Substitutions in a minibinder against a Lactobacillales tail shaft protein

Target, a tail shaft protein from Lactobacillales or one domain of it: MKKMKNALRKHYIAPYDPEHPDTVPEESAYLWIAKGVKESAPENDEDTDDAAYFDGDGTPEEIVISKKRGRSFEGHRDYGDAAQNYVADLEDAIGDELLCWYKEVQADGKQLKEGPARLSEIEIGDGEASEFESIKFKITWIKKPTKKAVVSAS

Starting minibinder, 93 residues: SIAEAFLPAFIMLARFLIARLERHESMDPRAREELIEELRQRKADLERVLPEVTEARKRRGPDDSGDNYRNMTPEQAELVERARATLRRAARQ

Predicted starting complex, target first:
Amino acid sequence: MKKMKNALRKHYIAPYDPEHPDTVPEESAYLWIAKGVKESAPENDEDTDDAAYFDGDGTPEEIVISKKRGRSFEGHRDYGDAAQNYVADLEDAIGDELLCWYKEVQADGKQLKEGPARLSEIEIGDGEASEFESIKFKITWIKKPTKKAVVSAS
Amino acid sequence: SIAEAFLPAFIMLARFLIARLERHESMDPRAREELIEELRQRKADLERVLPEVTEARKRRGPDDSGDNYRNMTPEQAELVERARATLRRAARQ
């Protein structure tokens, strides 16, 4: 088994086209989330409930009733980076302009997840005055992402 | 490339914001119409800059800097920055 550094996992954001909400973006529409970004972490949220059913032995079972999947990013603000500028320009947005597409490629490069998503929790400028300006944001898939094998890149 | 996606992303955002403002019933109608027209002009500016930047990149070849403005003249960069300012203002509506 081969271990991979977390930096080899790739993250991309593309704009959402409201006139074609189900059309997967072209590869050329994706902005690479990398430059200045120091950390990324999965942001998963599951809701569960307890239930006992008559076809069982009466022992409550914990069942998953909803699931959100996303990723949070934290780093230094880089004003020359396209992905960061796209996110930062939406800092004060509250509506559907926060919709996007999010694509995540596994560190071994063999599989990806892709689907419509929403930006949230955009925070710019957190930290002490002597530190570099920060940028933080979260991207959450709004429905289950499509899992695909990676086709050789251009 | 990363540089090739930069302008298309903001062109798409402009399309989104125009459509949203067209549905913005609580905004002053005159201000709304003026902002939509400004967005249309900014979108047209970005669309004009895009092929020129693409051609400049083809002539220069591969780039390891990741600088989104590398293949732009100062005038083109200024148009892009003006467009981004308009997009930010529209996003707040």

The site on the target included a stretch from P15 to E19, another around L31, W32 and K35, and a run of loops and helices from R77 to E97. It mixed hydrophobic side chains such as Y86 and L90 with acidic ones such as D17, D89 and E97. All structures and outcomes here were computed, and none was confirmed by experiment. Each trial was made on the best design so far, the incumbent, beginning with a starting design that could not be placed reliably on the target.

Trial 1 made the substitution F6D in the binder's first helix. In this variant, predicted recognition of the target was poorer. Neither design had a dependable pose, so contacts could not explain the difference. Trading an aromatic ring for a small charged group may have removed useful hydrophobic surface. F6 stayed.

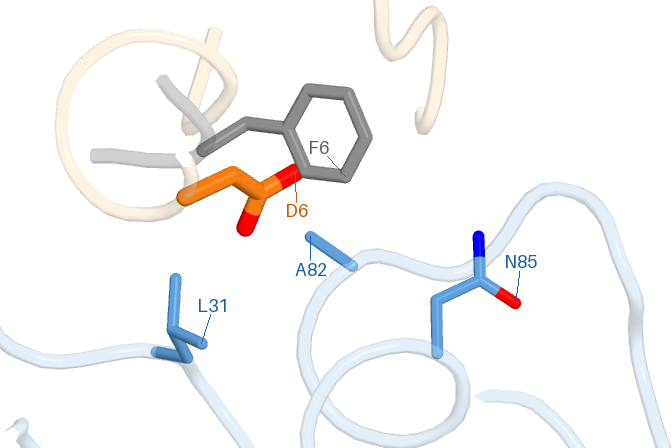
F6D with target L31, A82 and N85, showing the old side chain in gray, the new one in orange and target residues in blue. These views use one predicted model apiece and draw its polar contacts as dashes; the text counts only contacts that most of the models share.

Trial 2 put G66P into a binder loop. With it in place, the binder was expected to bind the target better. The complex now took a defined pose, in which binder P66 rested against target K35. Glycine is very flexible and has no side chain to pack, so replacing it may have steadied the loop or added contact surface. The G66P variant became the incumbent.

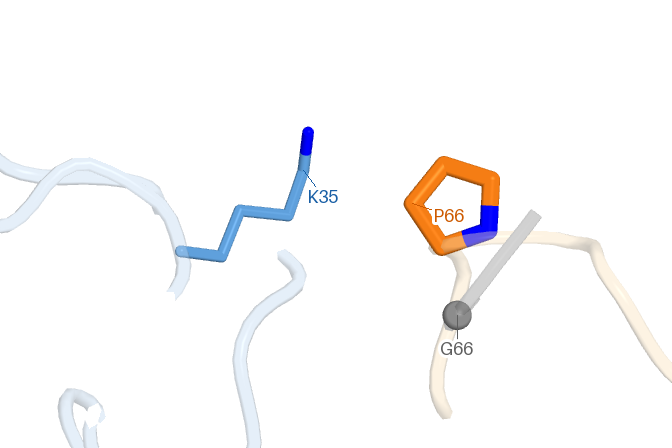
G66P with target K35.

Trial 3 combined R15H in the first helix with A91D in the third. Carrying both, the binder was predicted to bind far worse than the incumbent. Binder R15 had formed salt bridges with target D17 and E19, and binder A91 had touched target A93, whereas the variant had no reliable placement. Histidine is mostly uncharged, and the aspartate would lie near target D92 and E97. Either could suit an acidic surface poorly, but their effects were not separated. Both were dropped.

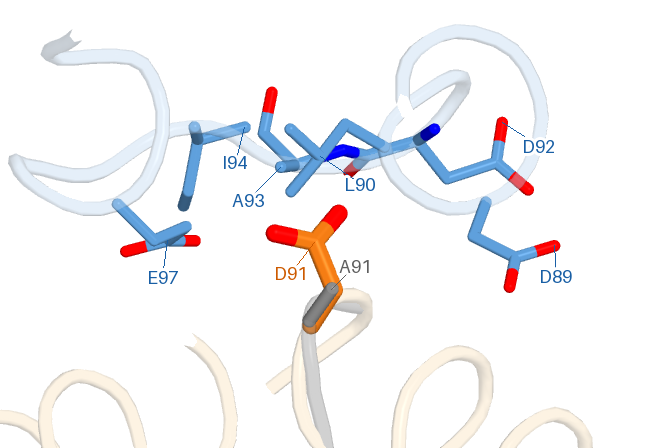
A91D, laid onto the earlier design's pose, with target D89, L90, D92, A93, I94 and E97.

Trial 4 tested R88K in the third helix. What it produced was much weaker predicted binding. Binder R88 had lain against target D89 and formed a salt bridge with it, and with lysine the pose became uncertain. Since the positive charge was conserved, the position probably depended on the reach of arginine or on its broad, hydrogen-bonding guanidinium group. R88 was retained.

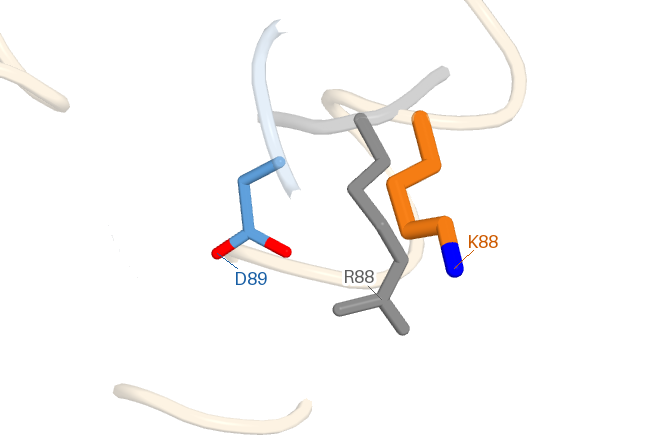
R88K with target D89.

Trial 5 introduced F16Y in the first helix. The binder with this substitution underperformed the incumbent in the prediction. Binder F16 had packed among target Y16, P18, D96 and E97, but the tyrosine variant found no settled position. The added hydroxyl may have crowded this spot or been costly to bury. The incumbent stood.

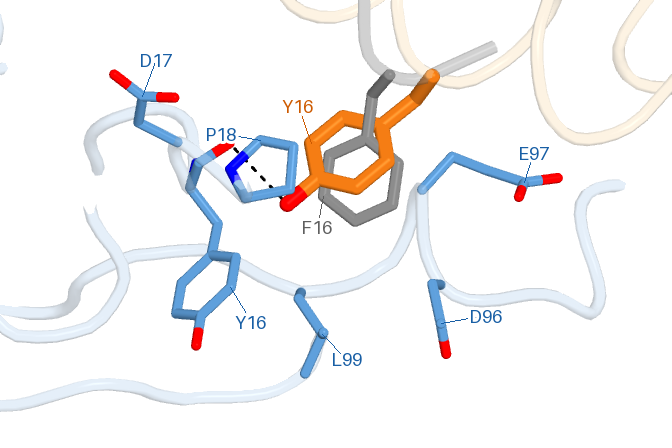
F16Y with target Y16, D17, P18, D96, E97 and L99.

Trial 6 paired A91Y with R92H at the end of the third helix. In this variant, the modelled association with the target was far weaker than in the incumbent. Binder A91 and R92 had sat against target A93 and D92 respectively, and no trustworthy pose remained afterwards. A bulky ring replacing a methyl group could have clashed, or the loss of positive charge beside an aspartate could have been responsible. Neither substitution was kept.

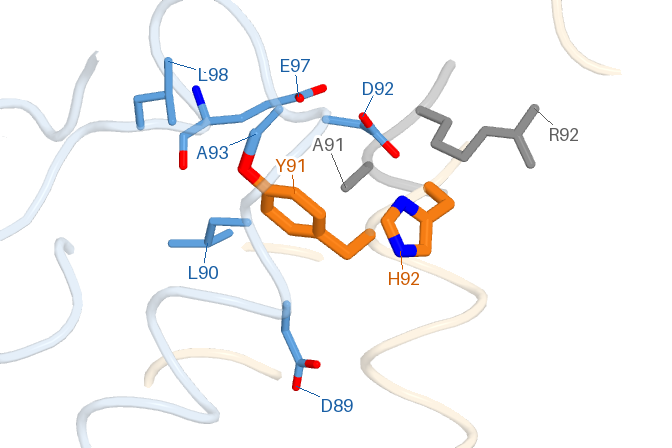
A91Y and R92H with target D89, L90, D92, A93, E97 and L98.

Trial 7 made I2F and L13K, both in the first helix. Computed recognition of the target was much poorer. Binder I2 had contacted target W32, and binder L13 had nestled against target Y86 and L90. The variant could not be positioned with confidence. Placing a charge on that hydrophobic patch was a plausible cause, although the larger residue at position 2 may have contributed. The pair was discarded.

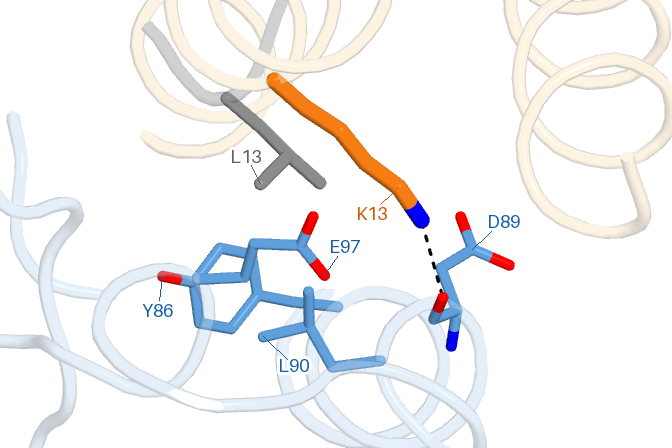
L13K with target Y86, D89, L90 and E97.

Trial 8 joined N68P in the loop to V80I in the third helix. With these in place, the binder was expected to bind far worse. Binder N68 had hydrogen bonded to the backbone of target G80 through both its main chain and its side chain, while touching target G80, D81 and A82. Binder V80 had made no consistent target contact. The variant lost its defined pose, perhaps because proline lacks a backbone NH and constrains the loop, though V80I could have disturbed the binder's own packing. Neither went forward.

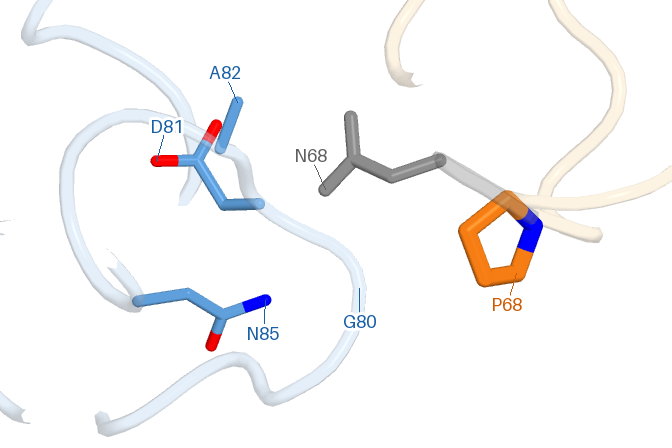
N68P with target G80, D81, A82 and N85.

Trial 9 combined N68P with A91V in the third helix. Carrying them, the binder was predicted to bind worse than the incumbent. Its placement was again uncertain, so neither the loop's hold on target G80 nor the contact with target A93 could be traced. The shared substitution cast suspicion on proline at position 68, but it was never tried alone, and branched valine is less suited to a helix than alanine. The incumbent was unchanged.

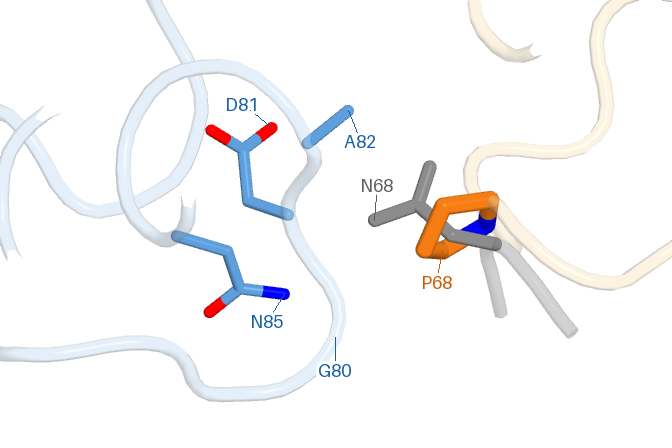
N68P, from the variant also carrying A91V, with target G80, D81, A82 and N85.

Trial 10 paired F16L in the first helix with N68A in the loop. What they produced was much tighter predicted binding. Binder L16 still met target P18 and E97, but no longer target Y16 or D96. Binder A68 kept the main-chain hydrogen bond to target G80 and the packing against target A82, which suggested that the asparagine side chain was dispensable.

Contacts also shifted along the first helix. Binder F6 gained target N85 as binder F10 lost it, binder L13 exchanged target Y86 for E97, and binder R20 reached target I94. The smaller side chains may have let the binder seat more comfortably, but neither could be credited alone. Both joined G66P in the new incumbent.

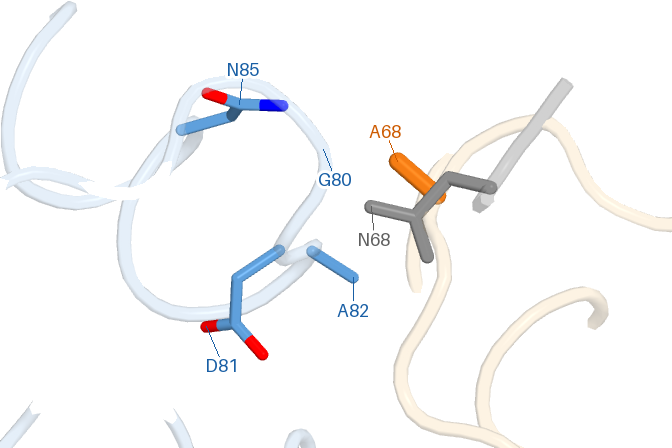
N68A with target G80, D81, A82 and N85.

Trial 11 tested F10R in the first helix. The binder with this substitution fell far short of the incumbent in predicted binding. Binder F10 had packed against target Y86 and D89. Arginine stayed on target D89, added a salt bridge to it and hydrogen bonded to the backbone of target N85, but left Y86. Binder M12, L16 and L17 also lost touch with target P15, P18 and E97 respectively. The new polar bonds apparently did not repay the lost packing, and F10 stayed.

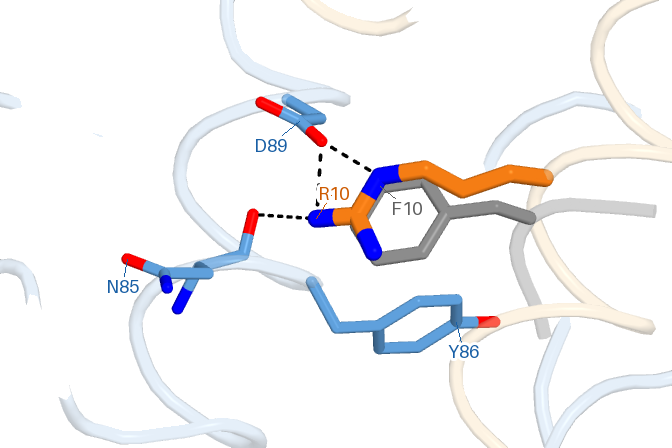
F10R with target N85, Y86 and D89.

Trial 12 tried F10W at the same position. In this variant, the computed hold on the target was far weaker than in the incumbent. Tryptophan hydrogen bonded to target D89 but did not reproduce the packing of phenylalanine. Binder M12 gained target P18, while binder I2 lost target W32, binder F6 lost target N85, and binder R15 lost its bridge to target D17. Both replacements at position 10 had given up target Y86, suggesting that the fit of the phenyl ring mattered more than an added polar bond. F10 was again retained.

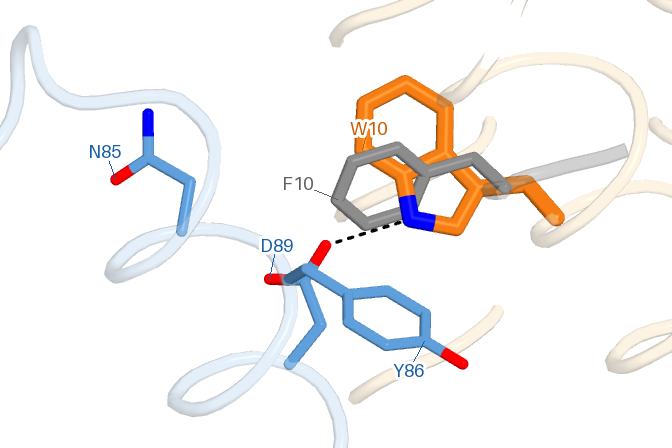
F10W with target N85, Y86 and D89.

Trial 13 made I2Q near the start of the first helix. Predicted recognition of the target was better. Binder I2 had leaned on target L31 and W32. Glutamine kept the L31 contact and hydrogen bonded to the backbone of target Y30 and W32, while binder P66 parted from target K35. The amide probably helped by pairing with main-chain groups that isoleucine could not satisfy. I2Q was carried into the incumbent.

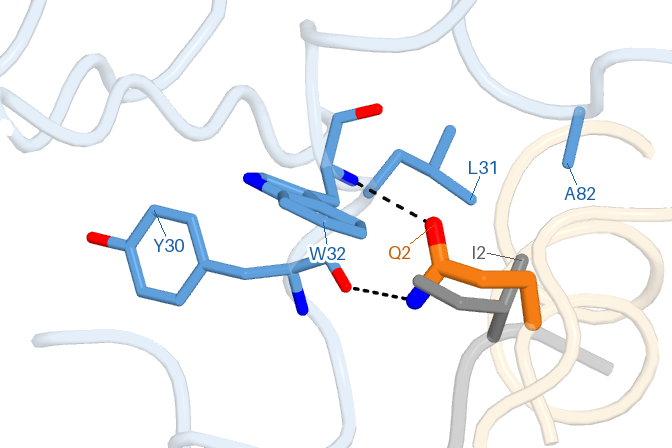
I2Q with target Y30, L31, W32 and A82.

Trial 14 placed R84Y in the third helix. With it, the binder was expected to bind far worse. Binder R84 had lain across target N85 and D89, hydrogen bonding to the former and forming a salt bridge with the latter, despite the like charge of target R77 nearby. The tyrosine variant had no dependable pose. Any relief from repulsion seemed outweighed by the lost pairing or by the bulk of the ring. R84 stayed.

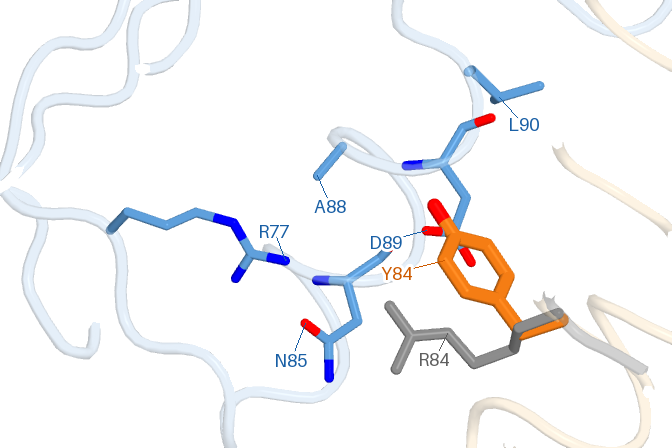
R84Y, laid onto the earlier design's pose, with target R77, N85, A88, D89 and L90.

Trial 15 tested R84S. Carrying it, the binder was predicted to bind much worse than the incumbent. Serine hydrogen bonded to target D89 but lost the salt bridge and the contacts with target N85, which binder F10 now touched. Since a small residue also fared badly, the likelier reading was that position 84 needed the length and charge of arginine. The substitution was set aside.

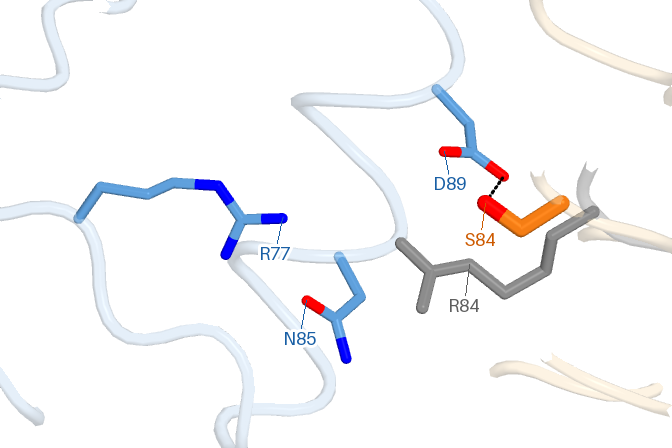
R84S with target R77, N85 and D89.

Trial 16 introduced R15K in the first helix. What it produced was essentially unaltered predicted binding. Arginine had bridged to target D17 and E19, while lysine paired only with E19. A positive charge near that loop appeared sufficient, in contrast to binder position 88, where the same exchange had been costly. With no clear gain, R15 remained.

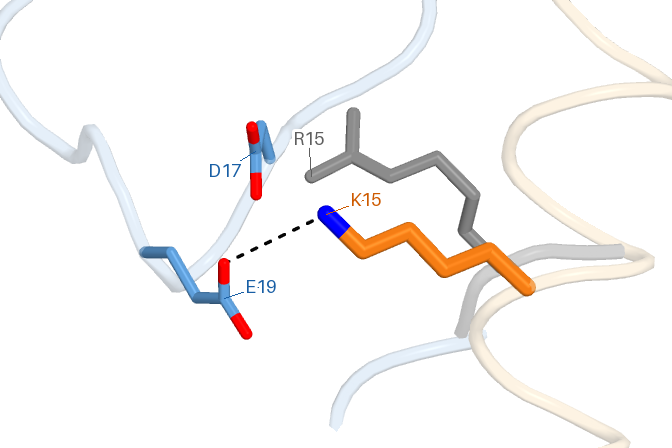
R15K with target D17 and E19.

Trial 17 made P66M in the loop. The binder with this substitution roughly matched the incumbent in the prediction. Methionine preserved the main-chain hydrogen bond that proline by now made with target A82, and added packing against target W32 without evident benefit. The earlier gain at position 66 may therefore have owed more to replacing glycine than to anything unique to proline. P66 was kept.

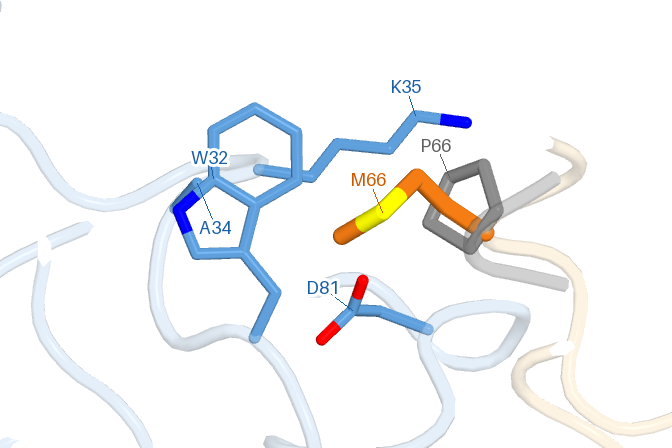
P66M with target W32, A34, K35 and D81.

The best design overall was the incumbent from trial 13, which carried I2Q, F16L, G66P and N68A. It had a confidently modelled interface and was predicted to bind far better than the start.

Final sequence: SQAEAFLPAFIMLARLLIARLERHESMDPRAREELIEELRQRKADLERVLPEVTEARKRRGPDDSPDAYRNMTPEQAELVERARATLRRAARQ

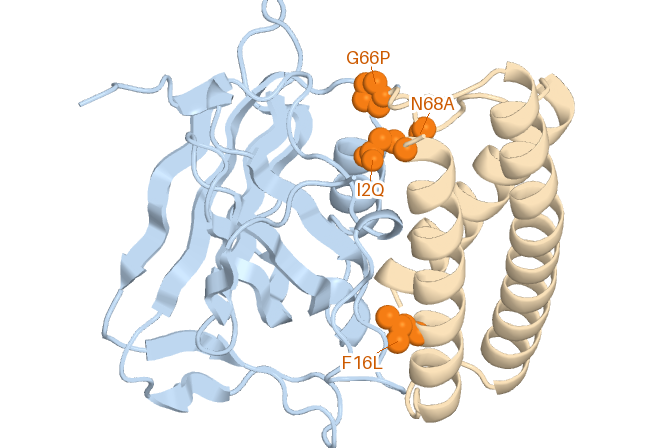
The whole final complex, with the target in pale blue, the binder in pale orange and the side chains that differ from the start as orange spheres.

Against this target, the predictions favored a first helix with a closely fitted hydrophobic face. Binder F6 lay on target A82 and N85, binder F10 on target Y86 and D89, and binder L13 on target Y86, L90 and E97, supported by binder A5, A9, M12 and L17. Polar residues flanked that face: glutamine at position 2 for the target backbone at Y30 and W32, arginine or lysine at 15 for target E19, and binder R20 for target E97. Leucine at 16 and alanine at 68 were favored as a pair. The binder loop held target G80 and A82 through main-chain hydrogen bonds and accepted proline or methionine at 66. On the third helix, the predictions strongly favored arginine at both 84 and 88, converging on target D89.

The predictions disfavored aspartate at binder position 6, arginine or tryptophan at 10, tyrosine at 16, glycine at 66, tyrosine or serine at 84, and even lysine at 88. Phenylalanine at 2, lysine at 13, histidine at 15, proline at 68 and replacements of binder A91 or R92 fared poorly too, but were tried only in pairs. A new polar bond was favored at the edge of the interface, but not where it displaced packing against target Y86.